Redesigning a nanobody against a quinoa pentatricopeptide repeat protein

The target is a pentatricopeptide repeat-containing protein from Chenopodium quinoa: MKLIRPLPGIIDFNMLLSSICKIKPHPPFSTVISLYRHLLLLGLRPDHYSLTILANCYCRLGSVHFGLSLLAFTFKLGYQPDVVTFNTLINGFIHSHQLDKSVRLLDKVVNLGFQPDMVTYGSMFKGLCRSGDNAGALKLLENMESYGHYMSDVVIYDTIIDSLCKDQLLPQALHLFKEMKVNGISPNVFTCTTLI

The starting nanobody, numbered sequentially along its chain, is: QVQLVESGGGLVQAGASLRLSCAASGSFGLLTISSKGWYRQAPGKQRELVAAINIAVYEINYADSVKGRFTISRDRAKNMVYLQMNSLKPEDTAVYYCNFKYSYDDEEYDSWGQGTQVTVSS

The predicted pose of the binder on its target:
Amino acid sequence: MKLIRPLPGIIDFNMLLSSICKIKPHPPFSTVISLYRHLLLLGLRPDHYSLTILANCYCRLGSVHFGLSLLAFTFKLGYQPDVVTFNTLINGFIHSHQLDKSVRLLDKVVNLGFQPDMVTYGSMFKGLCRSGDNAGALKLLENMESYGHYMSDVVIYDTIIDSLCKDQLLPQALHLFKEMKVNGISPNVFTCTTLI
Amino acid sequence: QVQLVESGGGLVQAGASLRLSCAASGSFGLLTISSKGWYRQAPGKQRELVAAINIAVYEINYADSVKGRFTISRDRAKNMVYLQMNSLKPEDTAVYYCNFKYSYDDEEYDSWGQGTQVTVSS
């Protein structure tokens, strides 16, 4: 027969849907959101874990402001988001071309003691440089290494040097290249080619 | 929030060298520091810029009186700022202050150290 044990609760669905969100290469985020809507119609109210999973789904689909609203609600319930959730929000703002909001969120997250990963920092540098905000990129580099114990890698330096060169700021690019070598970060072929 | 502590001052003869250090500690925003530098104040005079690193435009500014003799540098990972002072003159006698400038949401703030005395005798 069909049902020989108790019906699943919201915790059981959270575990299942969190696992579905990890399926590669294309996690079905919209399907997860749809399933949570169905669970609500069935009388299974989402808990704070549900809201965190939903916020991640919305952020990965580009609805970052809605994802942030869901996380703000979890704060009012007394729950702290984890660092993975903050990285998802920051990347959501980057991919939806809201770099000013991503920078502000990054600053708040670091001040709260959470540490975004280096992929998120790299995406931030690329976004700042593509928008022409070399000043923001240079400030992020300075403050990131001063605040945390993260060491920039060659990719971050290449990204900023390339942007400075494209904006005709060659003295600044050469100065940053010199610092790169002093800090023990080896230039690669792309770094040298950019400076030509 | 940010605490700045200078060290490395002292009494030296004209022509000597000194290296000042500034240790930064405490909590600050990730994108708020816009300048790191050194100022000095001689007795009876106003505080004046000696050297500063403008982070946003990646430029270093020196007072004319110290160009070629003083070098500012920093170590981002250690939160240290340095002032290498060569060919010291009696006119360089002053209290030297470390300064960080912060800019966030159109507001600017300064953080200052307590200062370190540099005395250059003839």

All structures and binding effects described here are computed predictions, and none has been measured.

The first variant is L30W/I55L, and the modelled interface deteriorates sharply. In the starting design, L30 in the binder's CDR1 loop rests against target L106 and D107, while its backbone hydrogen bonds to target D107 and N143. Binder I55, in CDR2, lies against target K139 and E142. The variant cannot be placed reliably on the target, so either the bulky tryptophan or the reshaped side chain at 55 could be responsible. The starting design remains the incumbent, the best so far and the base for the next variant.

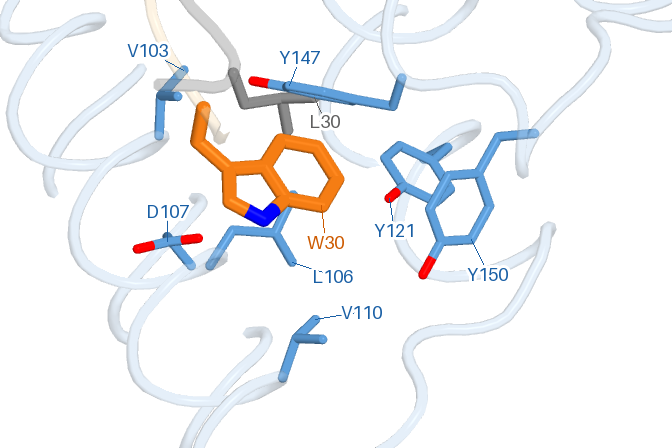
L30W beside target L106, D107 and Y121, with the old side chain in gray, the new one in orange and target residues in blue. Each close-up shows one of several predicted models, with close polar atoms joined by dashes; the discussion ignores those that don't recur across predictions.

With L30V/I33E/S103R, the modelled interface again deteriorates badly. The variant shortens the side chain at 30 and puts charges at binder positions 33 (CDR1) and 103 (CDR3), both of which only graze target K139 in the incumbent. Arginine could be repelled by that lysine, but no dependable pose emerges to test the idea.

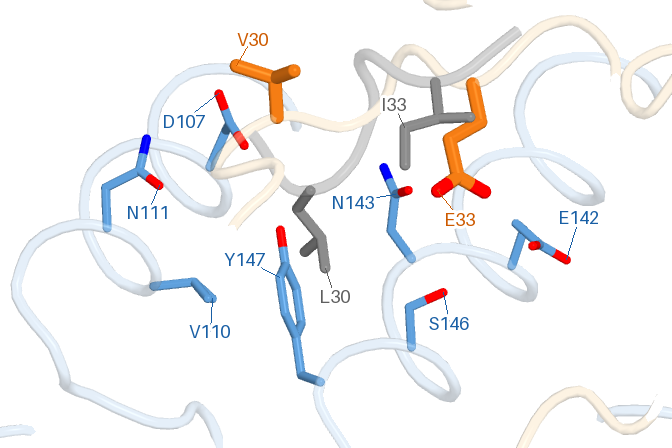
L30V and I33E with target D107, E142 and N143.

G29A/I55M/Y58K also brings a large deterioration in the model. Binder Y58, in CDR2, normally lies against target L138, Q172, H175, L176 and E179 and hydrogen bonds to E179. Lysine could in principle pair with that glutamate, but it lacks a broad ring to cover the leucines. With positions 29 and 55 changing too and the placement uncertain, the lost ring is just one suspect.

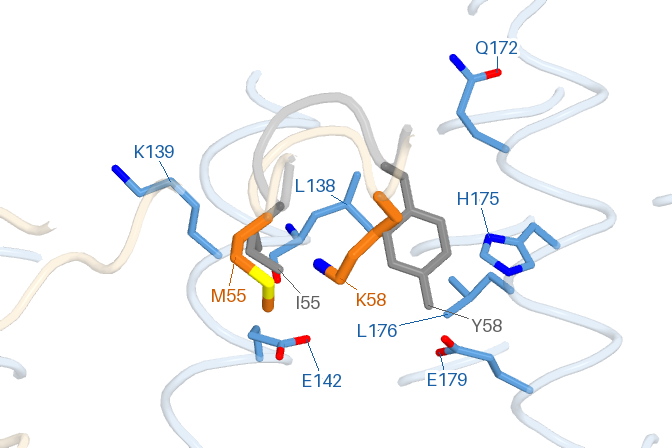
Y58K and I55M laid onto the earlier design's pose, near target L138, K139, E142 and E179.

L31T/Y104T leaves the modelled interface about level. Binder L31, in CDR1, touches target V103, K139 and L140. Threonine keeps the L140 contact and the backbone hydrogen bond to K139 but gives up the other packing. In CDR3, binder position 104 loses its faint contact with target R104 and D107, and framework residue N79 loses a hydrogen bond to the backbone of target S146. These losses seem tolerable, but the substitutions are not kept.

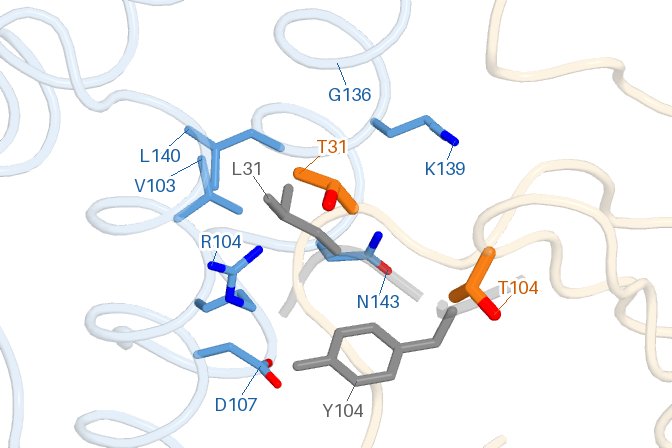
L31T and Y104T with target V103, R104, D107 and L140.

Next comes L30K/I33H, under which the modelled interface deteriorates severely. Both substitutions replace hydrophobic CDR1 side chains with polar ones, and the binder finds no convincing placement. Losing leucine's nonpolar contact with target L106 may matter, though the histidine's part cannot be separated out.

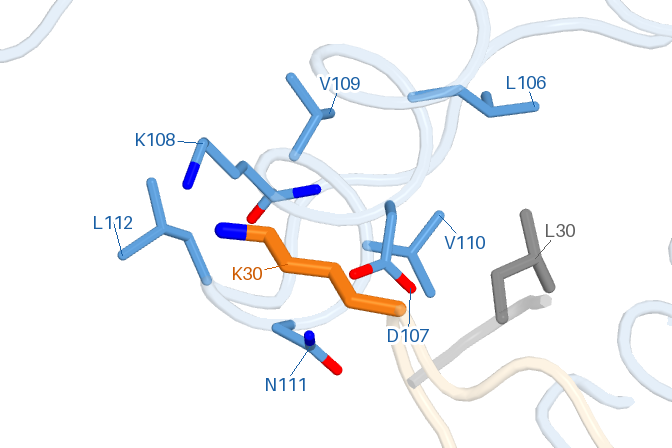
L30K laid onto the earlier design's pose, beside target L106, D107 and V110.

L30R alone makes the modelled interface deteriorate, clearly though less steeply. Target D107 might look like a partner for arginine, yet the variant has no reliable pose. Since nothing else changes, this suggests that a nonpolar side chain serves position 30 better than a long, charged one.

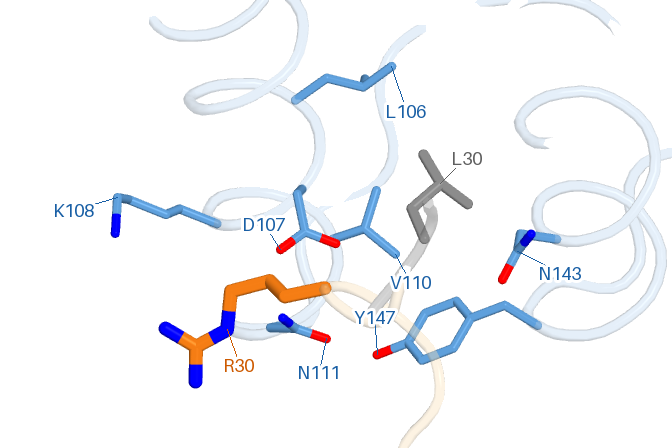
L30R laid onto the earlier design's pose, near target L106, D107 and N143.

For F28L/G29K/I55G, the modelled deterioration is large. The binder loses the CDR1 ring that lies on target Y147, gains a lysine where glycine skims target D107 and N143, and gives up the side chain that meets target K139 and E142. Any of these could unsettle it, and the predicted complex is too uncertain to say which does.

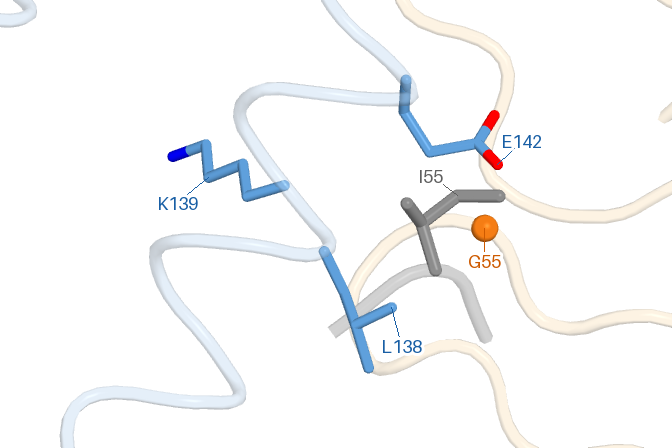
I55G with target L138, K139 and E142.

L30M/L31G/K36I likewise makes the modelled interface deteriorate heavily, leaving no trustworthy pose. Besides altering both CDR1 leucines, it removes binder K36, which forms a salt bridge with target E142 and a hydrogen bond with target S146. Isoleucine can make neither, and glycine at 31 offers no side chain to target V103 or L140, so hydrophobic and polar contacts are sacrificed together.

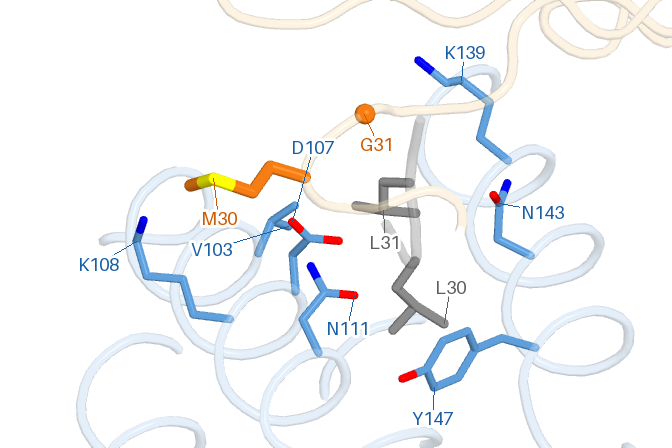
L30M and L31G laid onto the earlier design's pose, with target V103, D107, K139 and N143.

With L30I, the modelled interface improves. Isoleucine keeps the backbone hydrogen bonds to target D107 and N143 and the contact with L106, and its packing shifts from D107 toward target Y121, L140 and Y147. Binder F28 also settles against target N143, while binder N79 loses its hydrogen bond to the target backbone at S146. Leucine and isoleucine are the same size, so the gain probably comes from shape: branching nearer the backbone appears to fit these nonpolar and aromatic neighbours better. L30I becomes the incumbent.

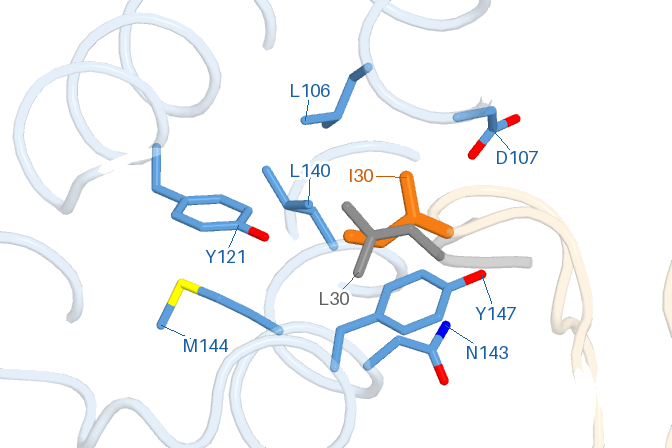
L30I among target L106, Y121, L140 and Y147.

I55L makes the reverse swap in CDR2, and the modelled interface deteriorates drastically. Isoleucine here lies against target K139 and E142, presumably along the hydrocarbon stems of their side chains. With leucine, the binder no longer has a well-defined placement. The contacts do not explain so large an effect, although isoleucine's branching may help hold the loop in shape. This substitution could by itself account for the result of L30W/I55L.

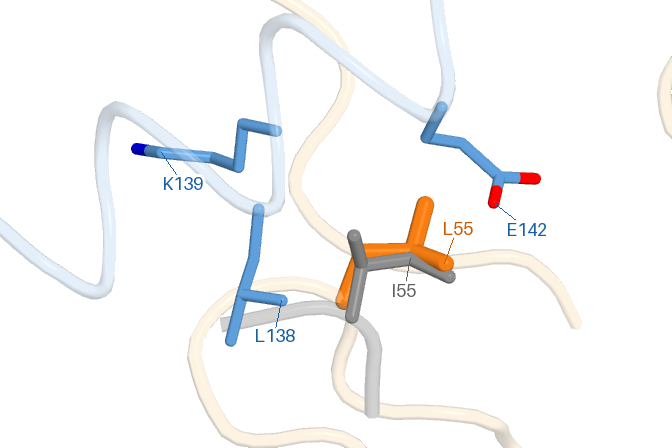
I55L beside target L138, K139 and E142.

Under G29V the modelled interface deteriorates. The binder's glycine brushes target D107, N143 and Y147, whereas valine brushes D107 and N111. The more telling changes are next door, where binder F28 comes off target N143 and binder I30 comes off target L106 and L140. Glycine probably allows a tight approach or a backbone bend that seats its neighbours.

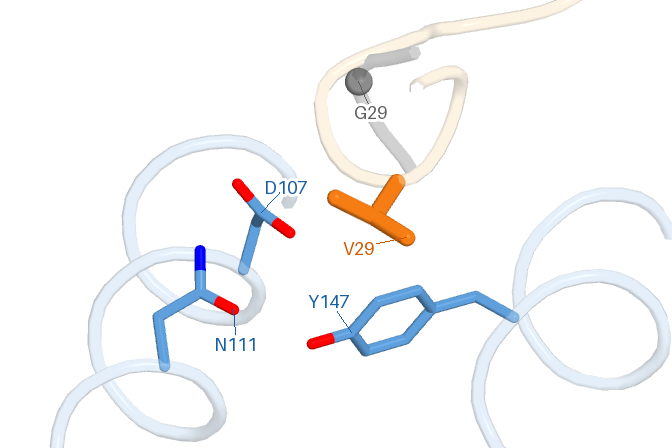
G29V near target D107, N111 and Y147, with the old binder laid onto the new pose.

I30Y/A56I produces a steep deterioration of the modelled interface. Both positions grow: tyrosine replaces the isoleucine fitted against target L106, Y121, L140 and Y147, and isoleucine replaces a CDR2 alanine that lightly meets target A135, L138 and K139. Crowding at either site is plausible, but there is no firm pose to show it.

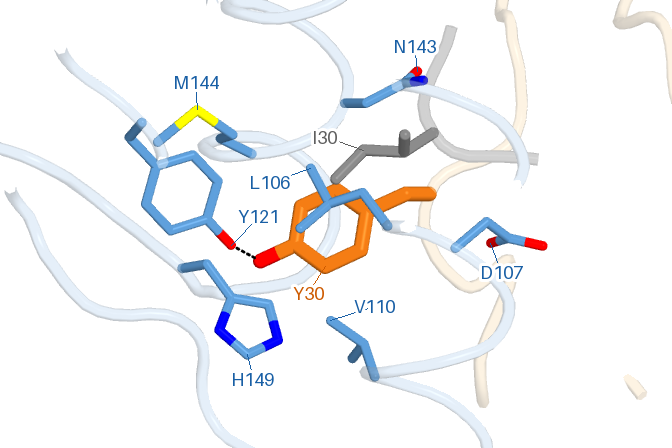
I30Y with target L106, V110, Y121 and N143.

The modelled interface also deteriorates greatly with I55L/I60V, and the binder's placement is again unresolved. Binder I60, in CDR2, makes no consistent contact with the target. Since I55L alone has a similar effect, the simplest reading is that trimming position 60 does not compensate for it.

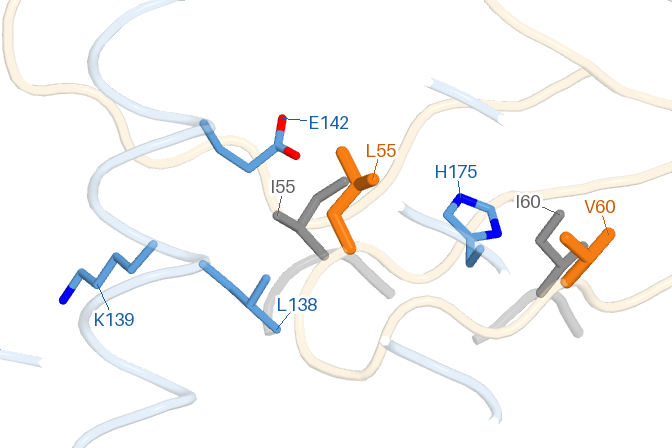
I55L and I60V with target L138, K139, E142 and H175.

I55F causes a clear deterioration in the model. The ring keeps contact with target E142 but loses K139, and CDR1 rearranges. Binder I30 loses target L140 and its backbone hydrogen bond to N143, and binder L31 leaves target V103. New contacts appear without making up the difference: binder F28 on target Y147, a backbone hydrogen bond from binder L31 to target N143, and a salt bridge from binder D105 to target R104. As the larger phenylalanine does less harm than leucine, position 55 seems to depend on shape more than volume.

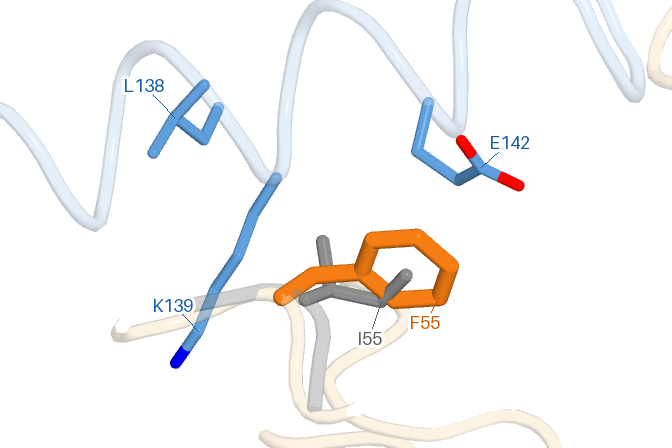
I55F beside target L138, K139 and E142.

G29Y/A56V/V57Y enlarges three small binder residues, and the modelled interface deteriorates by a wide margin. In the incumbent, G29 and A56 sit lightly on the target, and the backbone of V57 hydrogen bonds to target Q172. No credible pose remains. The result fits the earlier cost of replacing G29, though the CDR2 substitutions may contribute.

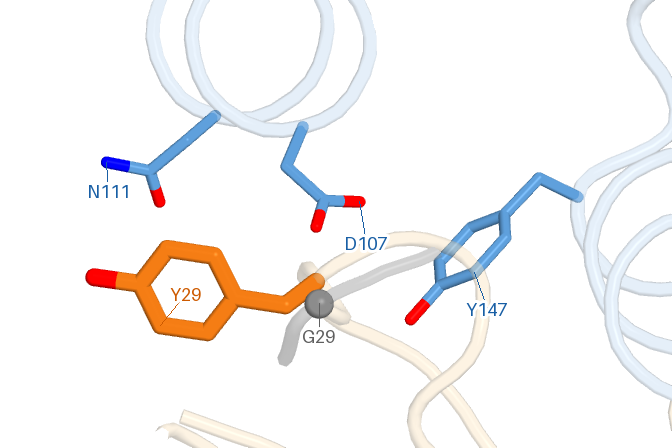
G29Y with target D107, N111 and Y147.

L31F/V57T improves the modelled interface. Phenylalanine keeps leucine's contacts with target V103, G136 and L140, lets go of K139, and reaches L106 and L128, a hydrophobic patch well suited to a broad ring. Threonine at 57 preserves the backbone hydrogen bond to target Q172. Binder F28 and framework R76 gain backbone hydrogen bonds with target N143 and S146 respectively, while binder I30 loses target L140 and its bond to N143. The ring is the more visible explanation, but neither substitution is tested alone. Both pass into the new incumbent.

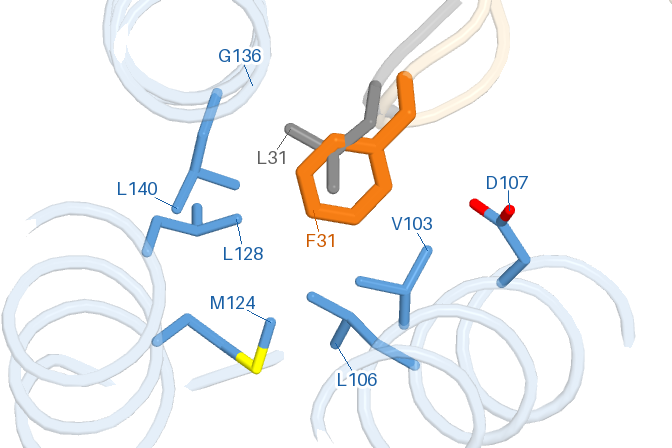
L31F among target V103, L106, M124, L128 and L140.

With S27Q/F28P/T32G, all in CDR1, the modelled interface improves. Glutamine lies on target Y147, as serine does. Proline also touches Y147 but surrenders phenylalanine's packing on target E142 and N143 and its backbone hydrogen bond to N143. Position 32 has no lasting target contact before or after. The gains are at the neighbours: the backbone of binder G29 now bonds to target N143, and binder I30 rests on target D107 and L140. A rigid proline and a flexible glycine may together reshape the loop, though no one substitution can be credited. All three are carried forward.

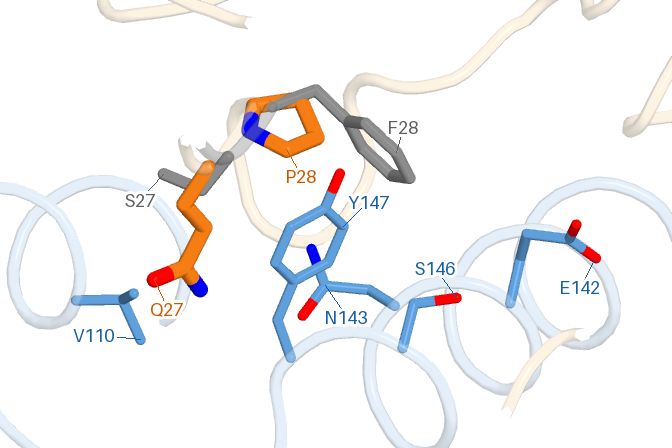
F28P and S27Q with target E142, N143 and Y147.

S34I leaves the modelled interface essentially unchanged. The CDR1 serine only just reaches target K139, and isoleucine finds no stable contact, so its extra hydrophobic surface seems to go unused. A salt bridge between binder D106 and target R104 also disappears with little apparent cost. The incumbent stays.

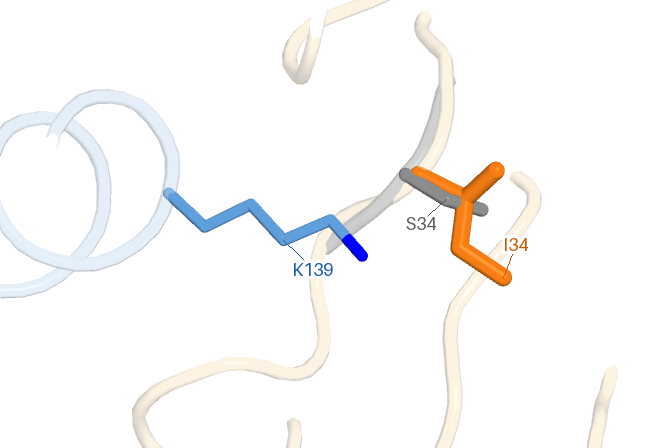
S34I near target K139.

The best design overall carries S27Q/F28P/L30I/L31F/T32G/V57T. Its modelled interface is greatly improved over the start, although the prediction is only moderately confident. Its sequence is: QVQLVESGGGLVQAGASLRLSCAASGQPGIFGISSKGWYRQAPGKQRELVAAINIATYEINYADSVKGRFTISRDRAKNMVYLQMNSLKPEDTAVYYCNFKYSYDDEEYDSWGQGTQVTVSS

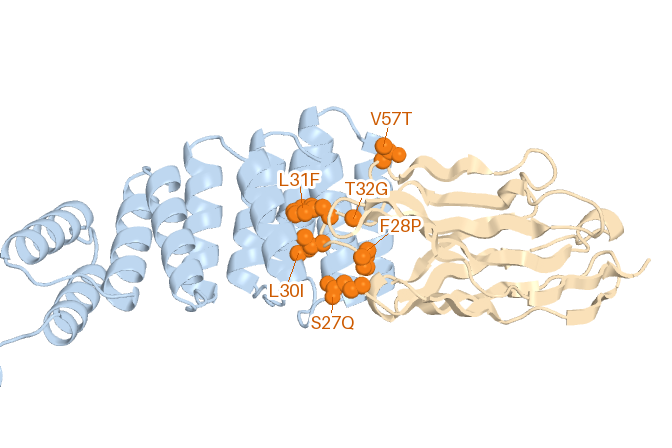
The final complex, with the target in pale blue, the binder in pale orange and the side chains that differ from the start as orange spheres.

The predictions favor a binder whose CDR1 presents well-shaped hydrophobic side chains to the target's helices. Isoleucine at 30 covers target L106, V110 and L140, and phenylalanine at 31 reaches target V103, M124 and L128. Glycine at 29 appears to help seat them, while binder Q27 and P28 rest on target Y147. In CDR2, the predictions favor isoleucine at 55 against target K139 and E142. The best design also retains a small residue at 56, a backbone hydrogen bond from 57 to target Q172, and tyrosine at 58 over target L138, H175 and L176.

The target's acidic patch is met by positive charges on the binder: K36 pairs with target E142, framework R74 with E142 and E179, and R76 with E145 and E179. These look worth preserving, though none is tested in isolation. The clearest things to avoid, according to the predictions, are valine at 29, arginine at 30, and leucine or phenylalanine at 55. Large aromatics at 30 and the loss of binder K36 or Y58 also accompany weaker modelled interfaces, but only in combination with other substitutions.